The target is IrrE N-terminal-like domain-containing protein.

Target sequence: MAYDPWEGVPDGWSVDWVQLPVRGRCHWGTRTILLRISLSEVRARCVLAHEIVHAERGTAPAWARAREEAVVSAEAARRLISLDALAEALAWSLSLSEVAEELAVDRPTLEALLGDLTPQEVEELTRRLRHHFGG

Starting binder sequence: NKKKKLEKLLKKLFKLIIILLSRIIKGEADEEELEEFIKMLDEIVEEAEEEVEEDDEELKEIVEDIKFLAKVGKKNMRELYERVKKKKKEKKKR

Computed backbone of the complex, before any changes:
């Protein structure tokens, strides 16, 4: 696994563990990423990756927030999960919870990747998985 | 045993998705066949939903996996079909 979000925090940014009603937050003005203090190690890894992408992309207008969250989630997921690792995990188990555990991500991160595969990624993944099902 | 039946449906669904996507990649499907593929996945979801018991979280999780994978599979089939069809049009323009 090549990606470590703890090493990817942008220069000039800090990460603080705080009590939050949400899992994480990005404050662009203060260059601060906030993580909820109760997060498990795996969930913190995923949330941090998500907030780093927000930090890199900047703010979005209110009308585009849902779309921006989807883009950020998919990008973070692509950093955390390679297609090789995804294909290997799916060949081993079709339980999405077991796949997420094998990939060391939370389930929302796995679902974000699966729901946003490009046709090129689908073609590549299909080719790799075809050998496991013989057809 | 409802758990084993649902696990078989999940395996059937995934295997079918891979086979049907492979056919689309090869250009072996037209629009009518694509809609038949979509219907085949929907039928597996319907069969799975008949097995769920509200009190059994394990069964509900398997059904949710089936529903999610079917949704993703149908989306991917449509998008890949359109990409393959578009490539055929671009070749004819030359």
């Amino acid at each position: 696994m090549a990606y470590d979000p703890w090493e990817g925090v942008p220069d000039g940014w800090s990460v603080d563990w705080v009590q939050l009603p949400v899992r994480g937050r990005c404050h662009w003005g203060t260059r601060t990423i906030l993580l909820r203090i109760s997060l498990s190690e795996v969930r913190a890894r995923c949330v941090l990756a998500h907030e780093i992408v927000h930090a890199e992309r900047g703010t979005a207008p209110a009308w585009a927030r849902a779309r921006e969250e989807a883009v950020v989630s998919a990008e973070a997921a692509r950093r955390l999960i390679s297609l090789d690792a995804l294909a290997e995990a799916l060949a081993w188990s079709l339980s999405l919870s077991e796949v997420a555990e094998e990939l060391a991500v939370d389930r929302p991160t796995l679902e974000a990747l699966l729901g946003d595969l490009t046709p090129q990624e689908v073609e590549e993944l299909t080719r790799r998985l075809r050998h496991h099902f013989g057809g | 045993n409802k758990k084993k039946k649902l696990e078989k449906l999940l395996k059937k669904l995934f295997k079918l998705i891979i086979i049907l996507l492979s056919r689309i990649i090869k250009g072996e499907a037209d629009e009518e066949e694509l809609e038949e593929f979509i219907k085949m996945l929907d039928e597996i979801v319907e069969e799975a939903e008949e097995e769920v018991e509200e009190d059994d979280e394990e069964l509900k999780e398997i059904v949710e996996d089936i529903k999610f994978l079917a949704k993703v599979g149908k989306k991917n089939m449509r998008e890949l079909y359109e990409r393959v069809k578009k490539k055929k049009k671009e070749k004819k323009k030359r």

The structures and outcomes here are computed by a structural model, so they are plausible but have not been measured.

The first trial checks I18->V in silico, and it looks like a major downgrade for the binder. I18, on the binder's first helix, rests against the target's L129 and R130, and valine still reaches both. The contacts therefore don't explain the drop, though valine is one carbon smaller and may fill the space less snugly. The starting design remains the incumbent, the best so far.

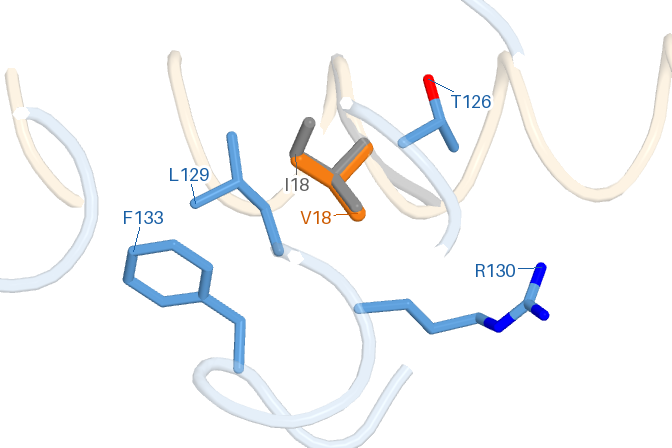
I18->V beside the target's T126, L129, R130 and F133, with the old side chain in gray, the new one in orange and target residues in blue. The close-ups each come from a single predicted structure, whose polar contacts are dashed; the text goes by what most predictions agree on, which may be fewer bonds.

Were the binder to take on F14->Y/N76->L, the predicted result would be a large loss of binding. F14 sits among the target's L90, L94, L129 and F133, while N76, on the binder's third helix, lies against target V122. After the change, the model cannot place the binder reliably. Tyrosine's hydroxyl could be costly in such oily surroundings, but either mutation might be responsible.

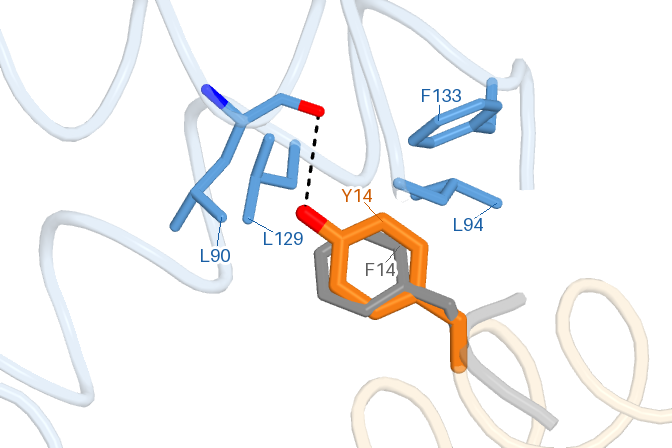
F14->Y with the target's L90, L94, L129 and F133.

The model suggests that K15->R leaves affinity much lower than before. The binder's K15 leans on the target's F133, and the arginine variant has no dependable pose. The charge is unchanged, so perhaps arginine's broad, flat tip fits less well beside the ring.

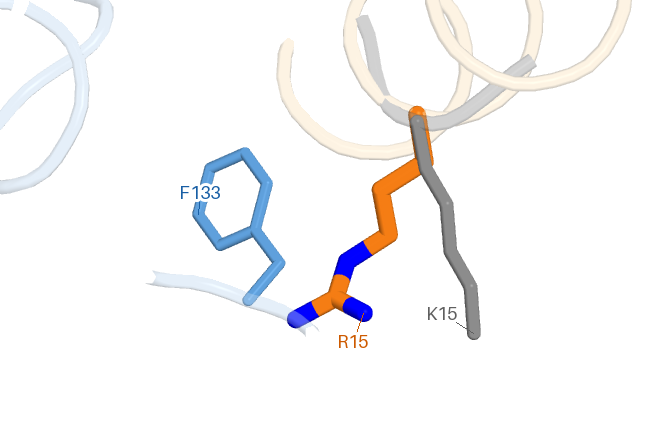
K15->R next to the target's F133.

Given L10->I/K11->Q, the binder is expected to bind far worse. In the incumbent, L10 nestles against L94 in a target loop, and K11 just grazes the same residue. The variant's position on the target is uncertain. Isoleucine branches closer to the backbone and glutamine removes a charge, but this trial cannot separate those effects.

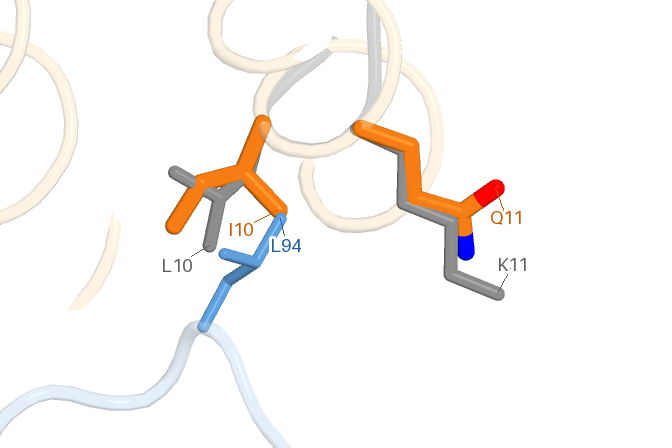
L10->I/K11->Q near the target's L94, with the variant laid onto the earlier design's pose.

Checked in silico, V72->A/E79->R looks like a steep downgrade. Both sit on the binder's third helix, where V72 covers the target's L114 and E79 brushes its L117 and P119. Again, no trustworthy arrangement emerges. Alanine could leave L114 exposed, though the charge reversal at position 79 may also matter.

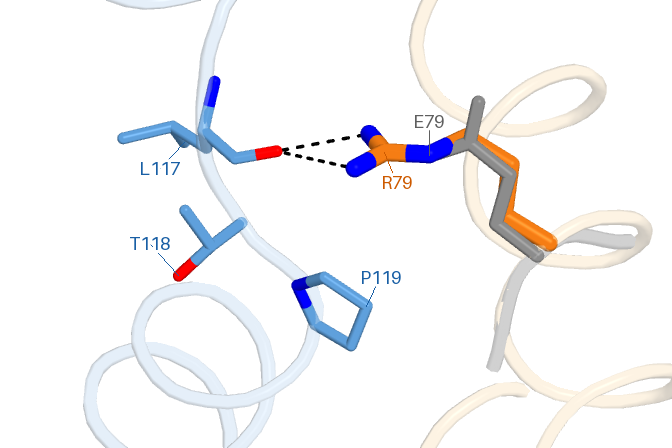
E79->R near the target's L117, T118 and P119.

With S22->A/E79->R, the predicted result is a severe loss of binding. Binder position 22 only skims the target's T126 and R130, as either serine or alanine. R79 hydrogen bonds to the backbone of target L117 and lies against P119, and the binder's L80 picks up target V122. These gains don't account for the outcome. Both variants carrying E79->R fare badly, which casts suspicion on it without isolating it.

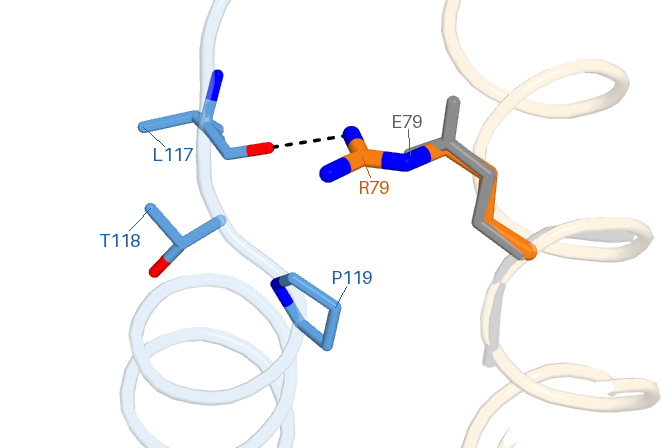
E79->R alongside the target's L117, T118 and P119.

The model suggests that S22->T leaves affinity about where it was. Threonine's extra methyl group turns a glancing touch on the target's T126 and R130 into real contact with R130. That apparently adds little, and the incumbent keeps its serine.

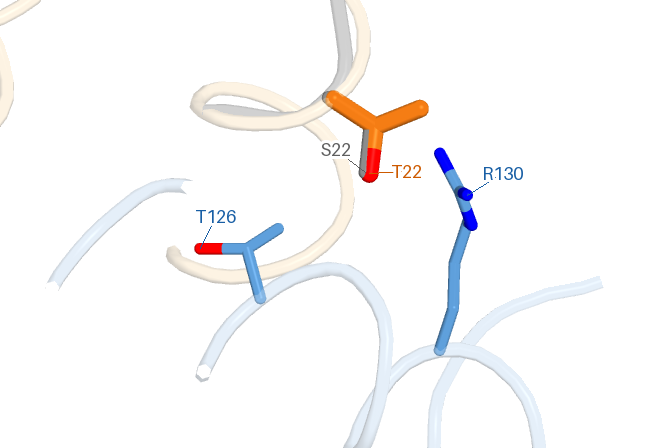
S22->T with the target's T126 and R130.

If the binder is given I25->V/K75->Q, it is predicted to bind much worse. I25 lies across the target's E123 and T126, and K75 lightly touches its G115 and L117. The variant docks differently, with V25 against target E111 and Q75 lacking a consistent partner. The longer isoleucine may help hold the original placement, but the lysine could matter too.

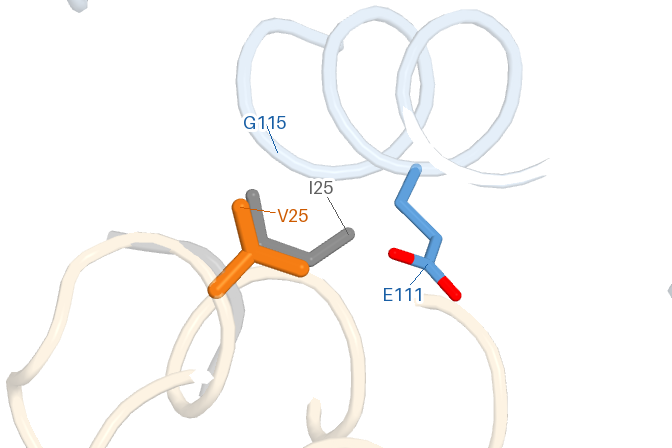
I25->V near the target's E111 and G115, with the old binder laid onto the new pose.

The computed verdict on F68->V is a large downgrade. On the binder's third helix, F68 spans the target's L96, E111 and L114. With the much smaller valine, the model finds no convincing way to dock the binder. In this design, the ring seems to provide support that the rest of the interface cannot spare.

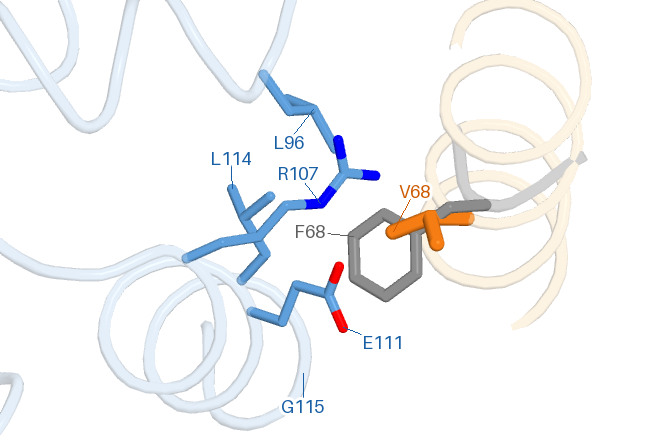
F68->V with the target's L96, R107, E111, L114 and G115.

Were the binder to take on L21->N/F68->V, the predicted result would be an improvement in binding. L21 lies against the target's V122 and T126. Asparagine gives up V122 but stays against T126 and hydrogen bonds to it, and the binder's I18 now reaches T126 as well. V68 keeps the target's L96 and E111 but loses L114, and the salt bridge from binder E61 to target R107 disappears.

Since F68->V alone fares so badly, L21->N is what makes the difference when valine is present. A hydrogen bond needs a particular geometry, so it may fix the first helix in place more precisely than leucine's greasy contact does. L21->N is not tested alone, leaving open whether valine helps or is merely tolerated. Both mutations go forward in the new incumbent.

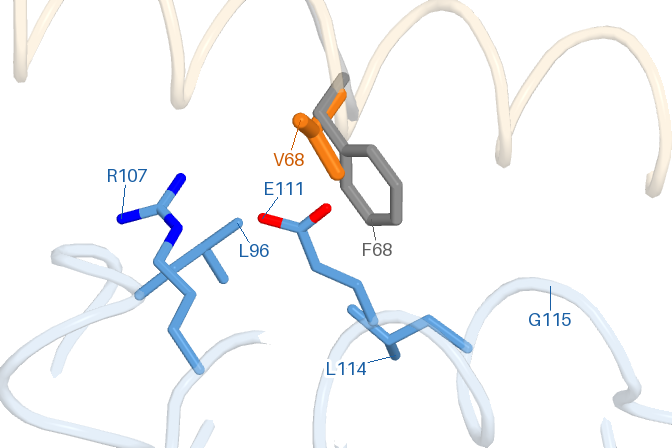
F68->V beside the target's L96, R107, E111, L114 and G115.

The model suggests that D56->N leaves affinity essentially unchanged. Position 56 is in a binder loop and has no lasting contact with the target in either form, so removing its charge probably matters little. The mutation is not kept.

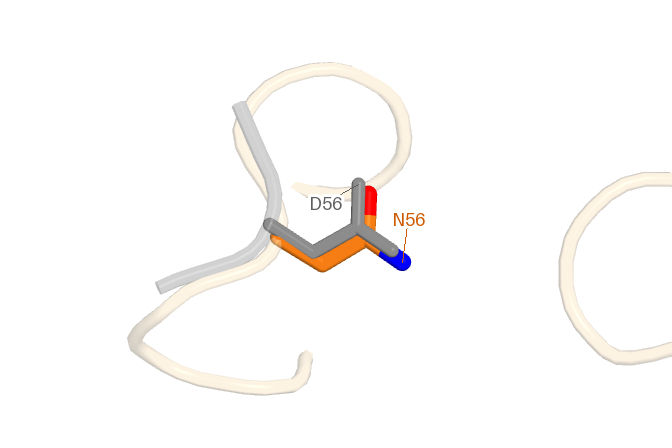
D56->N, with no target residue close enough to be drawn.

If the binder is given L69->F, it is expected to bind better. L69, on the third helix, only grazes the target's L94 and L96. Phenylalanine settles against both and extends to L90, while the binder's L80 gains contact with target V122. The larger ring likely fills a hydrophobic space that leucine leaves partly empty, shielding the target's leucines from water. F69 joins N21 and V68 in the incumbent.

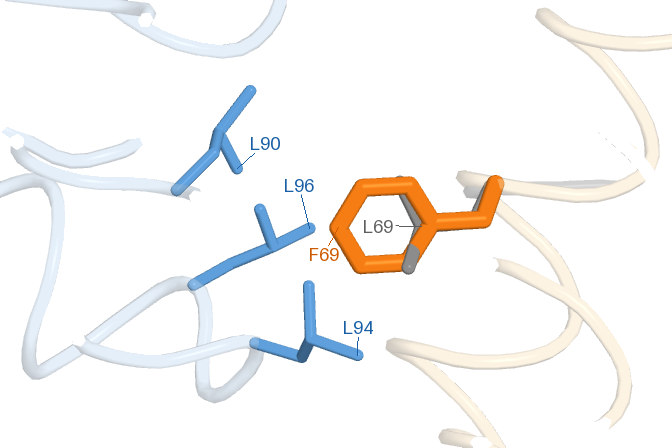
L69->F with the target's L90, L94 and L96.

Checked in silico, S22->N looks like a wash. Like serine, asparagine sits at the fringe of the target's T126 and R130. Together with the threonine trial, this suggests that the position accepts small polar side chains without gaining from the swap. S22 stays.

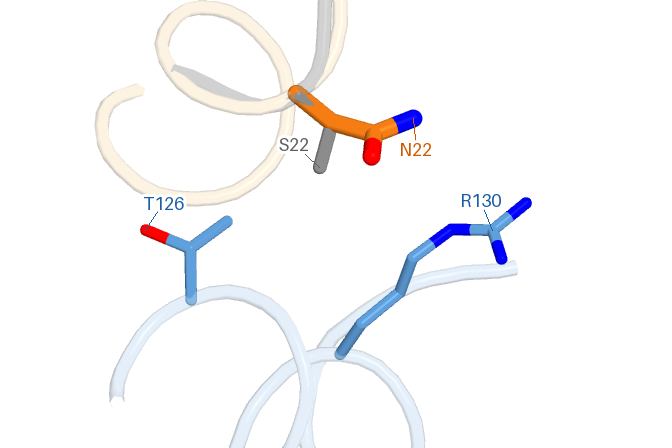
S22->N near the target's T126 and R130.

Giving the binder F14->M/E82->A would bring no real change in predicted binding. Methionine keeps F14's contacts with the target's L94 and F133 but loses L129, and the binder's I18 trades target T126 for F133. Position 82 has no regular target partner before or after. A flexible hydrophobic chain can apparently stand in for the ring, at least in this pairing. Neither mutation is kept.

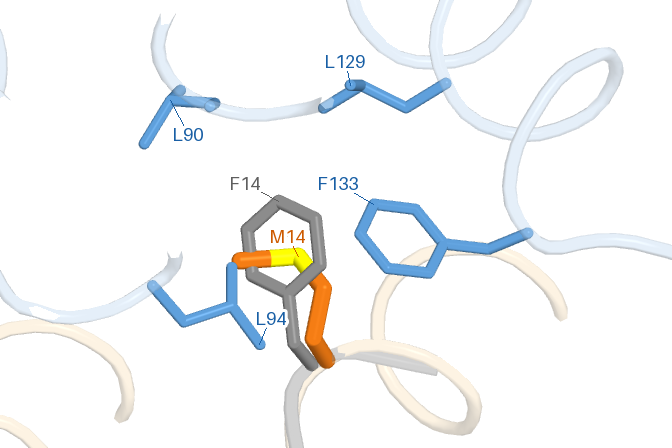
F14->M among the target's L90, L94, L129 and F133.

The model suggests that L10->W/K75->W leaves affinity far lower than before. In the incumbent, L10 touches the target's L94, and K75 now hydrogen bonds to the backbone of target G115. The variant cannot be placed with any certainty. Tryptophan may be too bulky at either site, and it also removes the flexible, charged arm that reaches G115.

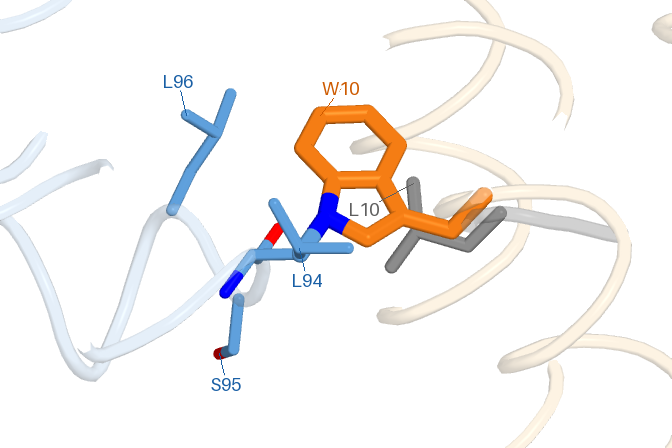
L10->W next to the target's L94, S95 and L96.

If the binder is given V68->Y, it is predicted to bind worse, though the drop is not drastic. In the incumbent, V68 touches the target's L96. Tyrosine adds E111 and L114, plus a hydrogen bond to the E111 backbone, but farther along the helix the binder's L80 loses target V122. With N21 and F69 in place, a ring here may nudge the helix and cost more than it gains. Valine stays.

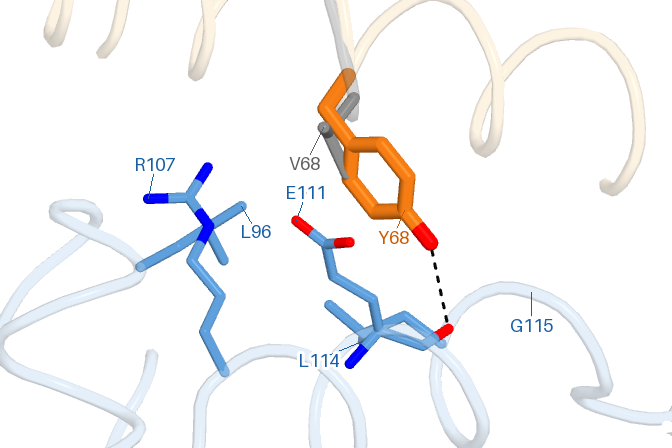
V68->Y with the target's L96, R107, E111, L114 and G115.

In silico, L10->M/K75->R looks like a sharp downgrade. Arginine preserves lysine's hydrogen bond to the target's G115 backbone, but methionine has only a faint touch on target L94. Along the binder's first helix, I18 loses the target's L129 and R130, and N21 loses its hydrogen bond to T126. That helix seems to sit less securely, although either mutation could be the cause.

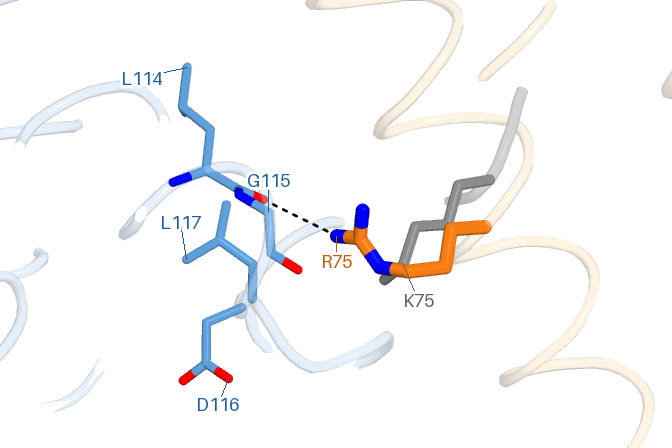
K75->R near the target's L114, G115, D116 and L117.

Were the binder to take on I18->L/F69->Q, the predicted result would be a heavy loss of binding. The binder shifts to a different pose, with position 18 leaving the target's T126, L129 and R130 for V122 and L125. Q69 retains target L94 but not L90 or L96. A polar amide is probably a poor match for those leucines, and the altered branching at position 18 may contribute.

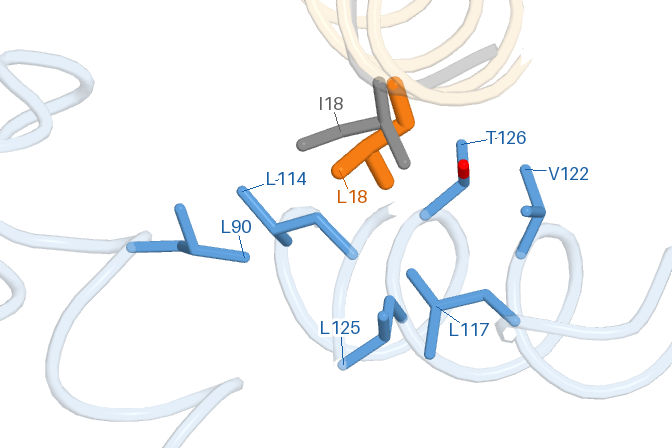
I18->L with the target's L90, L114, L117, V122, L125 and T126, the old binder laid onto the new pose.

The best design overall carries L21->N/F68->V/L69->F. Its predicted binding is far better than that of the starting design, and the model is confident in its interface.

Final binder sequence: NKKKKLEKLLKKLFKLIIILNSRIIKGEADEEELEEFIKMLDEIVEEAEEEVEEDDEELKEIVEDIKVFAKVGKKNMRELYERVKKKKKEKKKR

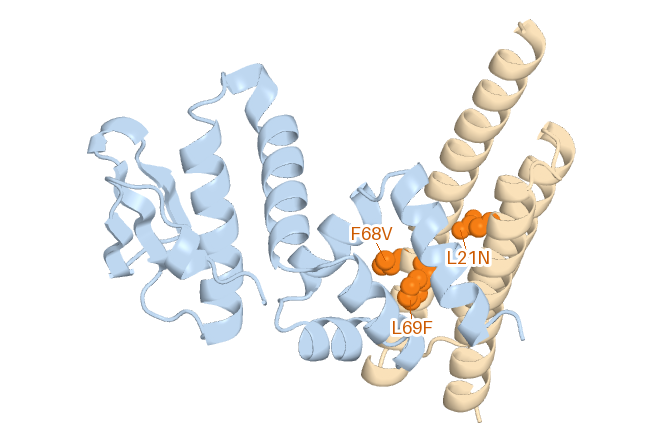
The whole final complex, with the target in pale blue, the binder in pale orange and the side chains that differ from the start as orange spheres.

For this target, the predictions favor hydrophobic coverage from the first and third helices, combined with well-placed hydrogen bonds. On the binder's first helix, L10 and F14 meet the target's L94, with F14 also covering L129 and F133. Methionine appears acceptable at position 14. I18 and I25 flank N21, whose amide hydrogen bonds to target T126.

On the third helix, the predictions favor a large hydrophobic ring at position 69, against the target's L90, L94 and L96. Beside it, valine does better than tyrosine at 68, but small size there is only supported in designs that have N21. The binder's V72 covers target L114, and N76 and L80 meet V122. Polar contacts complete the modelled interface, though their individual worth is untested: binder E61 with target S97, D65 with the L96 backbone and R107, K75 with the G115 backbone, and R83 with E123.

The predictions argue against valine at binder position 18 and arginine at 15, conservative as both look. Replacing L10, I25, V72 or K75, or introducing Y14, Q69 or R79, also goes with large predicted losses, though only in paired mutations. The polar swaps at 22 and 56 offer little, and extra contacts at one position do not guarantee a better design.